# Reading the interface between a nanobody and a bacterial cupin domain protein

The target is a cupin domain protein from bacteria, and the sequence used here may be just one domain of it. The binder is a nanobody (VHH), a single antibody domain with three variable loops, CDR1 to CDR3, on a supporting framework.

Target sequence: MSASGKIQSCRARSVAFLMLVATSIAVAASPGDQLRLDPKDIAALSKGNAGAGTSGVAGIQTTILFGDPAAPGPYTIALRVPAHTTIAAHTHRDNRSAVVVSGTWWFGYGSVNTKDKLKALAPGSFYTEPGDQAHFARTEDQPAVVYITGVGPTDTHYLDASADPRRP

Starting nanobody: QVKLQESGGGLVQPGESLTLSCAVSVRSFSTYWMGWYRQAPGKQREMVASIFTDGRTIYLDSVKGRFTVSRDNTKNTVKLQMNSLKPEDTAIYYCNAQLEEGYTVDVYWGQGTQVTVSS

Backbone model:
């Protein structure tokens, strides 16, 4: 009877538990790749909090749809911005263009985020971020999604360095 | 340890010029964004000029054409040439250094140098 106890110990441990190694590798699409992403495909992509060309504001989720914002070449990122978010005036080194995908995106140009310079952009709206020209944004009661395209490498420079949320 | 030391401030008459200098003690100076900020009494500190690692510059609108920022990566210095000074340029001027590393930006300030343009 004691000889039967050795059977179960050999099999269960070594094999099944090493199968828990889930190497989730998020691979951004290269500039030469063909892409057709529907909303479910986009929702399944890896989400980051920060990186090249992002605001660094807490709660904003960034998804790379195309390319690499940190490297030379074209890129597209998707930003998901929670309600009641304020993004202080900042610049990027590259020329960027963008489309509002959902929600209401309050967007403005200038050195200080002020309400009188914000324009409410509904879904389907288009706007630009020329290189080294200051802009700012906010959301009110509705969250927003915007897709931003540029030519990397990109960066983010806040005109008021003390308002940079990436400060540790 | 990053240390910034400003010099070149002083008292001048309207229309005169000053050159501010900032010596930066750091090993990888060329990787830092550099800039000059100013704070007048009772006002918030504002960016005056920034110079990036690739030499691109950004200026406060009211100083464009009068002020020029430059950097020397071999001497670890940043300069602000201030021409055609006006009384409204009176402020404490601060050297600023920033390092963007992935998800963070480290920000360093000098002690400031006073610029006074008599009214």
């Amino acid at each position: 009877m004691s000889a039967s106890g050795k059977i179960q110990s050999c099999r269960a441990r070594s094999v099944a538990f090493l199968m828990l190694v889930a190497t989730s590798i998020a691979v951004a699409a290269s500039p030469g790749d063909q892409l057709r992403l529907d909303p479910k495909d986009i929702a399944a992509l890896s989400k980051g909090n920060a990186g090249a060309g992002t605001s660094g504001v807490a709660g904003i989720q960034t998804t790379i749809l195309f390319g690499d914002p940190a490297a030379p070449g074209p890129y597209t990122i998707a930003l998901r911005v929670p309600a009641h978010t304020t993004i202080a005036a900042h610049t990027h080194r590259d020329n960027r263009s963008a489309v509002v995908v959902s929600g209401t995106w309050w967007f403005g140009y200038g050195s200080v985020n002020t309400k009188d310079k914000l324009k409410a952009l509904a879904p389907g709206s288009f706007y630009t971020e020329p290189g080294d020209q200051a802009h700012f944004a906010r959301t009110e009661d509705q969250p927003a999604v915007v897709y931003i395209t540029g030519v990397g490498p990109t960066d983010t420079h806040y005109l008021d360095a003390s308002a940079d949320p990436r400060r540790p | 340890q990053v240390k910034l030391q400003e010099s070149g401030g002083g008292l001048v008459q309207p229309g005169e010029s000053l050159t501010l200098s900032c010596a930066v003690s750091v090993r990888s100076f060329s990787t830092y964004w550099m800039g000059w900020y100013r704070q007048a009494p009772g006002k918030q500190r504002e960016m005056v000029a920034s110079i990036f690692t690739d030499g691109r510059t950004i200026y406060l609108d009211s100083v464009k054409g009068r002020f020029t920022v430059s950097r020397d990566n071999t001497k670890n210095t940043v300069k602000l040439q201030m021409n055609s000074l006006k009384p409204e340029d009176t402020a404490i001027y601060y050297c600023n250094a920033q390092l963007e590393e992935g998800y963070t930006v480290d920000v360093y300030w000098g002690q400031g140098t006073q610029v006074t343009v008599s009214s």

The site on the target consists mostly of loop residues: Thr91, Arg93, Asp132, Asp155, His157, Tyr158, Leu159, Asp164, Arg166, Arg167 and Pro168, along with Ala161 in a helix. Residues are numbered sequentially along each chain, not by an antibody convention.

All structures and binding effects described here are computed, and none is measured. Each mutant is made from the best design so far, called the baseline, and compared with it. Edits always refer to the nanobody.

## 1. p.Ile58Ala

Problem: What happens when p.Ile58Ala trims a branched hydrophobic side chain in CDR2 to a methyl group?

Solution: Predicted affinity decreases, and the starting design remains the baseline. Neither it nor the mutant has a reliably modelled position on the target, so the decrease cannot be traced to a particular contact.

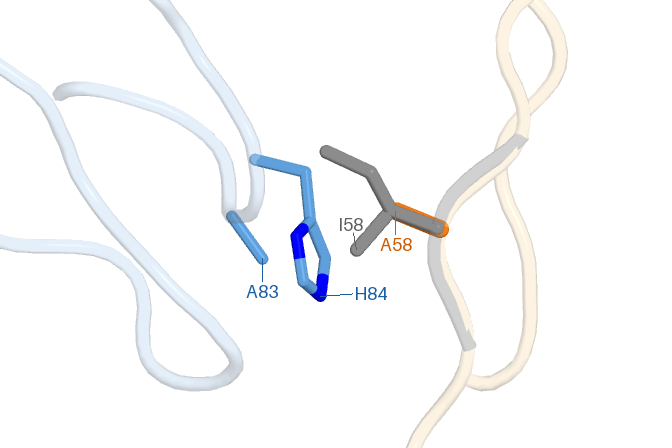
The p.Ile58Ala edit near target Ala83 and His84, with the old binder laid onto the new pose, the old side chain in gray, the new one in orange and target residues in blue. Dashes in these pictures mark polar contacts in a single prediction; the discussion ignores those that don't recur across predictions.

## 2. p.Asp54Phe

Problem: How does the nanobody fare with p.Asp54Phe, which exchanges a negative charge in CDR2 for an aromatic ring?

Solution: The calculation disfavors this mutant, and the edit is dropped. The binding arrangement is uncertain both before and after, leaving no contacts to explain the result.

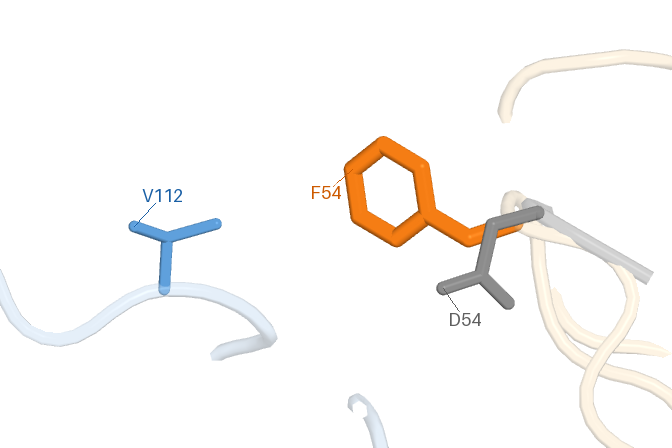
The p.Asp54Phe edit near target Val112, with the old binder laid onto the new pose.

## 3. p.Arg56Ser

Problem: The edit p.Arg56Ser replaces a long, positively charged CDR2 side chain with a short hydroxyl-bearing one. What is the effect?

Solution: Predicted affinity decreases, so Arg56 stays. Again, neither design settles convincingly on the target, and the structural cause is unclear.

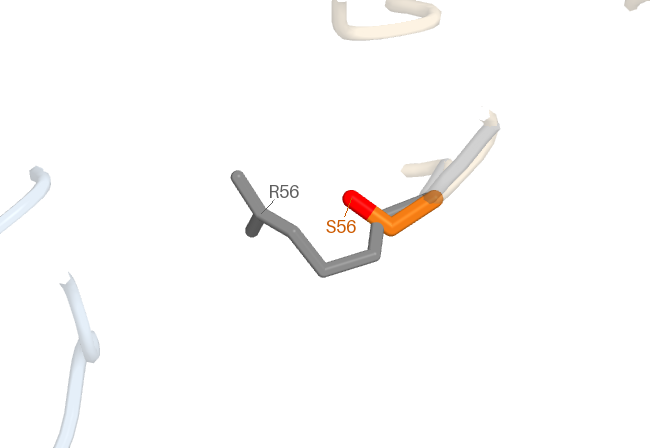
The p.Arg56Ser edit, with the old binder laid onto the new pose and no target residue close enough to draw.

## 4. p.Asp106Tyr

Problem: What follows from p.Asp106Tyr, which puts a neutral aromatic residue in place of an acidic one in CDR3?

Solution: The mutant is strongly favored by the calculation and becomes the baseline. Whereas the design with Asp106 has no dependable placement, this one does, with Tyr106 resting against target Pro168. Aromatic faces pair well with proline rings, and a small charged aspartate offers little comparable surface. The new contact plausibly helps anchor the nanobody, although removing the charge may also contribute.

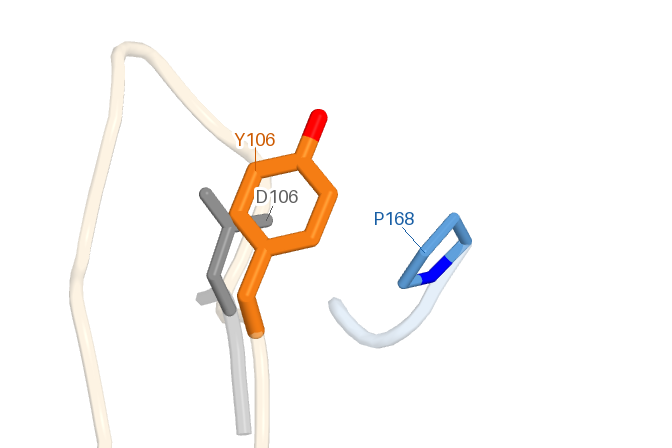
The p.Asp106Tyr edit beside target Pro168.

## 5. p.Phe52Gly+p.Ile58Tyr

Problem: In CDR2, p.Phe52Gly+p.Ile58Tyr removes one aromatic ring and introduces another. How does the pair compare with the baseline?

Solution: Predicted affinity decreases sharply, and both edits are discarded. In the baseline, Phe52 lies against target His157, while Ile58 meets target Thr91 and Asp132. The mutant can no longer be placed with confidence. Glycine leaves no side chain to cover the histidine, and tyrosine may be too bulky for the space at 58, but this mutant cannot separate the two effects.

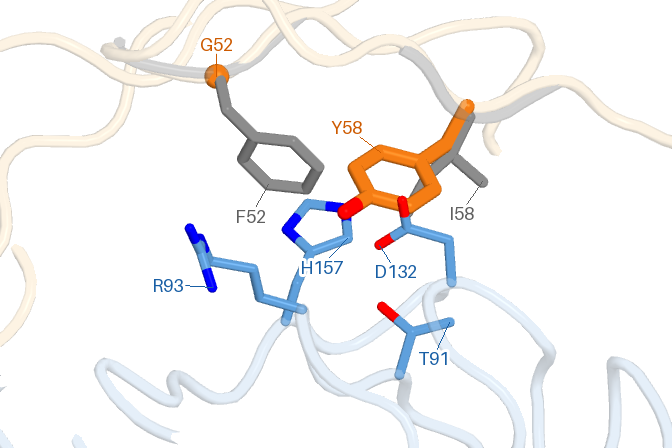
The p.Phe52Gly+p.Ile58Tyr edits with target Thr91, Arg93, Asp132 and His157, the mutant laid onto the earlier design's pose.

## 6. p.Ile58His

Problem: What does p.Ile58His do by placing a polar ring at this CDR2 position?

Solution: The calculation strongly disfavors it, and the baseline is unchanged. Ile58 fits against target Thr91 and Asp132, whereas the histidine mutant has no reliable binding arrangement. Histidine could in principle hydrogen bond to either residue, but its flat ring apparently cannot replace the packing of a branched aliphatic chain.

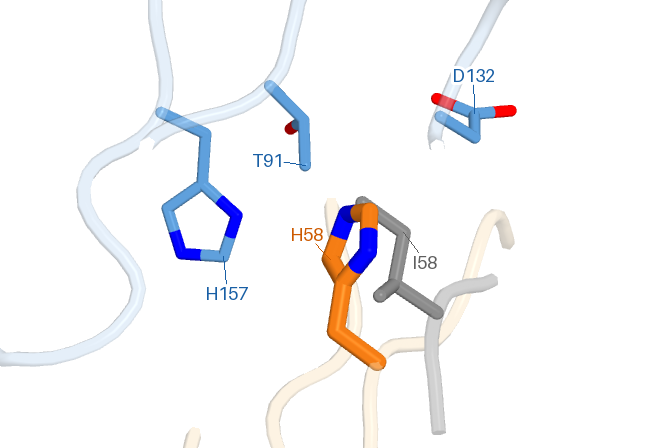
The p.Ile58His edit with target Thr91, Asp132 and His157.

## 7. p.Ile58Val

Problem: The edit p.Ile58Val keeps the branched, hydrophobic character but removes one carbon. How does the calculation respond?

Solution: Predicted affinity decreases greatly, so isoleucine is retained. With valine, the modelled complex becomes uncertain, and the contacts with target Thr91 and Asp132 are no longer established. Since alanine, histidine and valine each fare worse alone, the position seems to need isoleucine's particular reach and shape.

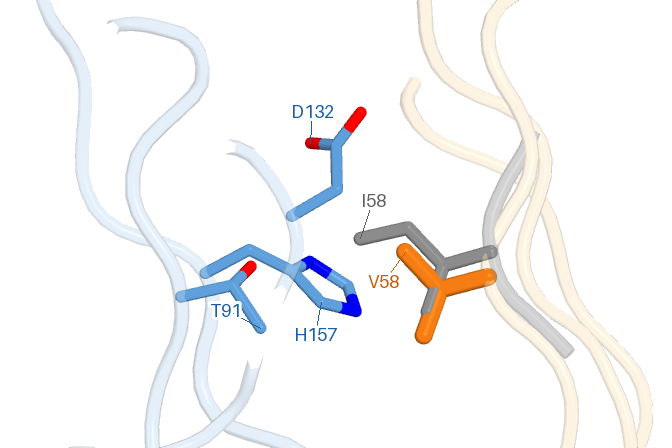
The p.Ile58Val edit with target Thr91, Asp132 and His157.

## 8. p.Phe52Leu+p.Thr104Pro

Problem: What is the result of p.Phe52Leu+p.Thr104Pro, which makes a CDR2 residue aliphatic and adds a proline to CDR3?

Solution: This pair is heavily disfavored by the calculation and is not kept. The baseline sets Phe52 against target His157 and Thr104 against target Pro168, but the mutant has no trustworthy placement. Leucine lacks a flat aromatic face, and proline restricts the loop backbone. Either change, or both, could be responsible.

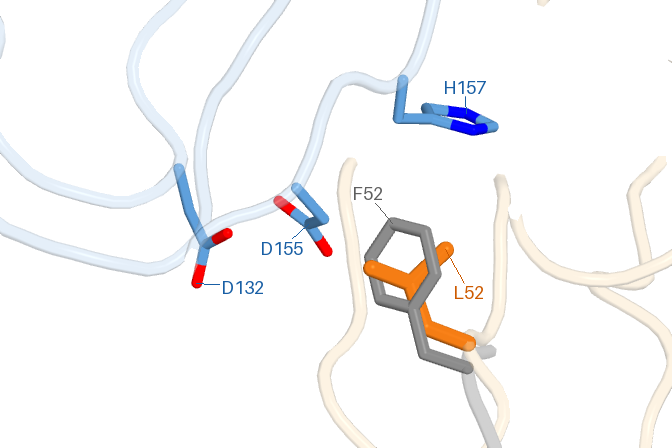
The p.Phe52Leu edit with target Asp132, Asp155 and His157.

## 9. p.Asp54Lys+p.Tyr103Ser

Problem: With p.Asp54Lys+p.Tyr103Ser, a CDR2 charge is reversed and a CDR3 side chain shrinks. Which way does predicted affinity move?

Solution: Predicted affinity decreases steeply, and the baseline stands. Before the edits, Asp54 forms a salt bridge with target Arg93, and Tyr103 leans on target Ala50 and Gly51. Afterward, no binding arrangement is well supported. Lysine would bring a positive charge toward the arginine, which makes it a reasonable suspect, but neither edit is isolated here.

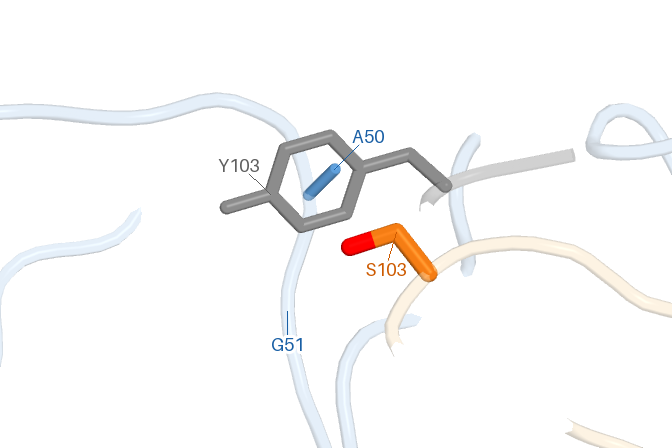
The p.Tyr103Ser edit with target Ala50 and Gly51.

## 10. p.Thr57Ile

Problem: How does p.Thr57Ile, which makes a CDR2 residue more hydrophobic, affect the design?

Solution: Predicted affinity is essentially unchanged, and the edit is not carried forward. Neither threonine nor isoleucine makes a lasting contact with the target, so the added hydrophobic surface probably has nothing to engage.

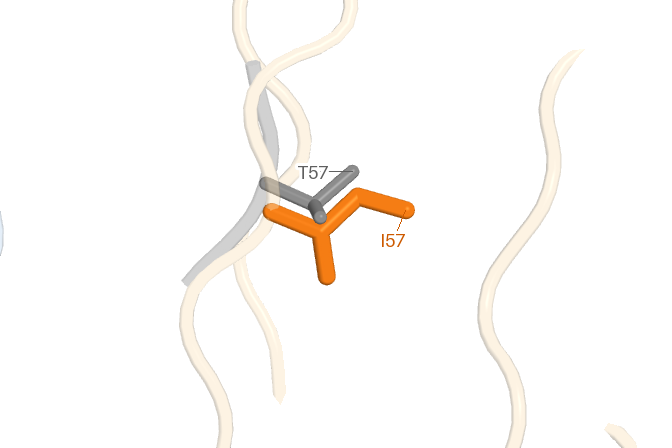
The p.Thr57Ile edit, with no target residue close enough to draw.

## 11. p.Phe52Gln

Problem: What happens when p.Phe52Gln substitutes a flexible polar amide for the aromatic ring in CDR2?

Solution: The mutant is strongly disfavored by the calculation, and Phe52 stays. The baseline's ring sits against target His157, while the glutamine mutant cannot be positioned reliably. This single edit shows that changing position 52 is enough to upset the model. A need for ring-against-ring packing would also fit the paired mutants containing glycine and leucine.

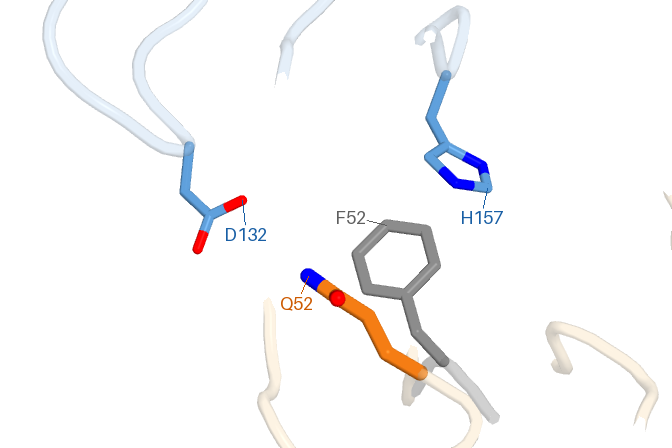
The p.Phe52Gln edit with target Asp132 and His157.

## 12. p.Trp33Ile+p.Glu101Thr

Problem: The edits p.Trp33Ile+p.Glu101Thr reduce a large CDR1 side chain and remove a negative charge from CDR3. What is their combined effect?

Solution: Predicted affinity increases, and this mutant becomes the baseline with both edits. Trp33 only grazes target Thr156, His157 and Arg166, and Ile33 keeps just a light touch on His157. Position 101 has no consistent target contact with either residue. These contacts do not explain the gain, and neither edit can be credited alone.

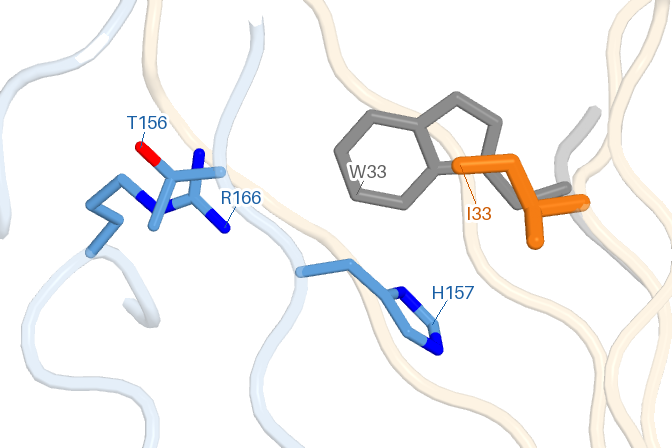
The p.Trp33Ile edit with target Thr156, His157 and Arg166.

## 13. p.Thr57Asn

Problem: What does p.Thr57Asn do by offering an amide at this CDR2 position?

Solution: The calculation has no clear preference, so the baseline keeps threonine. Thr57 now brushes target Asp132, and Asn57 makes no persistent contact. Together with the isoleucine result, this suggests that the side chain at 57 contributes little to the interface.

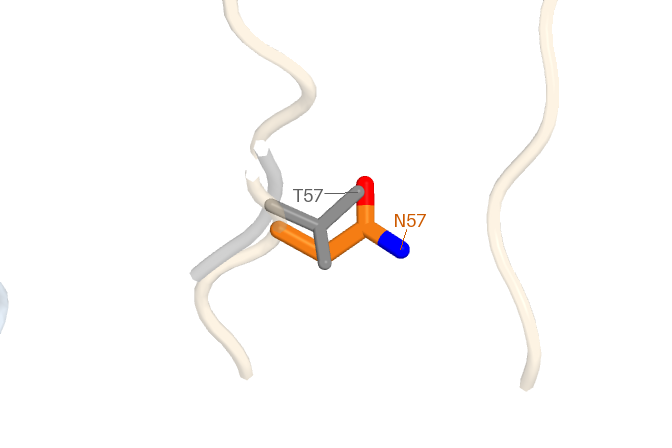
The p.Thr57Asn edit, with no target residue close enough to draw.

## 14. p.Tyr103Gly

Problem: How does the design fare when p.Tyr103Gly removes an aromatic CDR3 side chain entirely?

Solution: The calculation favors the mutant, which becomes the baseline. The contacts of Tyr103 with target Ala50 and Gly51 disappear, and Gly103 only skims target Arg166. Nearby, however, the nanobody's Val105 gains a contact with target Asp164. Glycine's flexibility may let the loop settle more closely there. Because the tyrosine proves dispensable, the loss in mutant 9 more likely comes from Lys54, though serine is never tested alone.

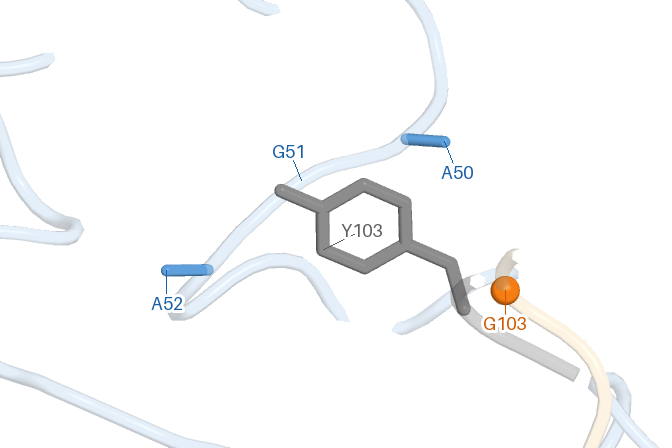
The p.Tyr103Gly edit with target Ala50, Gly51 and Ala52.

## 15. p.Asp54Arg

Problem: What follows when p.Asp54Arg turns this CDR2 charge from negative to positive?

Solution: A large decrease in affinity is predicted, and Asp54 is retained. The aspartate's salt bridge with target Arg93 is lost, and the mutant's placement becomes uncertain. Repulsion between the two arginines is a likely contributor. Phenylalanine, lysine and arginine all remove the acid, and every mutant carrying one of them is disfavored.

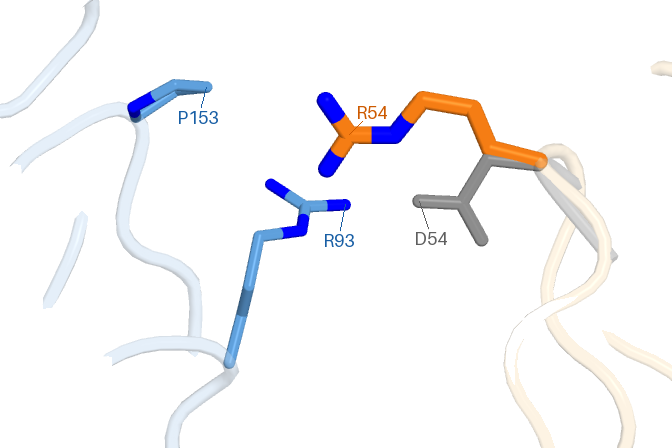
The p.Asp54Arg edit with target Arg93 and Pro153, the mutant laid onto the earlier design's pose.

## The resulting design

The best design overall is mutant 14, which carries p.Trp33Ile+p.Glu101Thr+p.Tyr103Gly+p.Asp106Tyr. Its predicted affinity is far higher than that of the starting nanobody, and its interface is modelled with confidence.

Final nanobody: QVKLQESGGGLVQPGESLTLSCAVSVRSFSTYIMGWYRQAPGKQREMVASIFTDGRTIYLDSVKGRFTVSRDNTKNTVKLQMNSLKPEDTAIYYCNAQLETGGTVYVYWGQGTQVTVSS

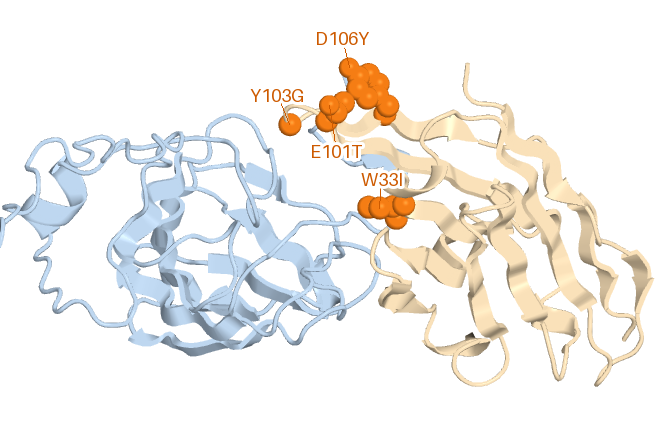
The whole final complex, with the target in pale blue, the binder in pale orange and the side chains that differ from the start as orange spheres.

## What this target wants from a binder

In CDR2, the predictions favor an aromatic Phe52 against target His157, an acidic Asp54 opposite target Arg93, and a full-length Ile58 against target Asp132. Arg56 forms salt bridges with target Asp132 and Asp155, while also lying against the like-charged Arg93. Nanobody Ser50 hydrogen bonds to target His157.

In CDR3, they favor an aromatic Tyr106 on target Pro168, which Thr104 also contacts, and glycine over tyrosine at 103. Val105 meets target Asp164 and Arg166, and its backbone hydrogen bonds to that of Arg166. Glu100 forms a salt bridge with the same arginine, and Val107 lies against target Ala161 and Arg167. From the framework, Tyr37 hydrogen bonds to the backbone of target Leu159, and Met47 touches that leucine. Positions 37, 47, 50, 100, 105 and 107 are never varied, so their roles rest on the model alone.

The calculations argue against a positive charge at 54, loss of the ring at 52, aspartate at 106, and shorter or ring-shaped replacements at 58. They also disfavor serine at 56, though only the starting design is tested with it. Position 57 tolerates both substitutions tried, and Ile33 and Thr101 are favored as a pair.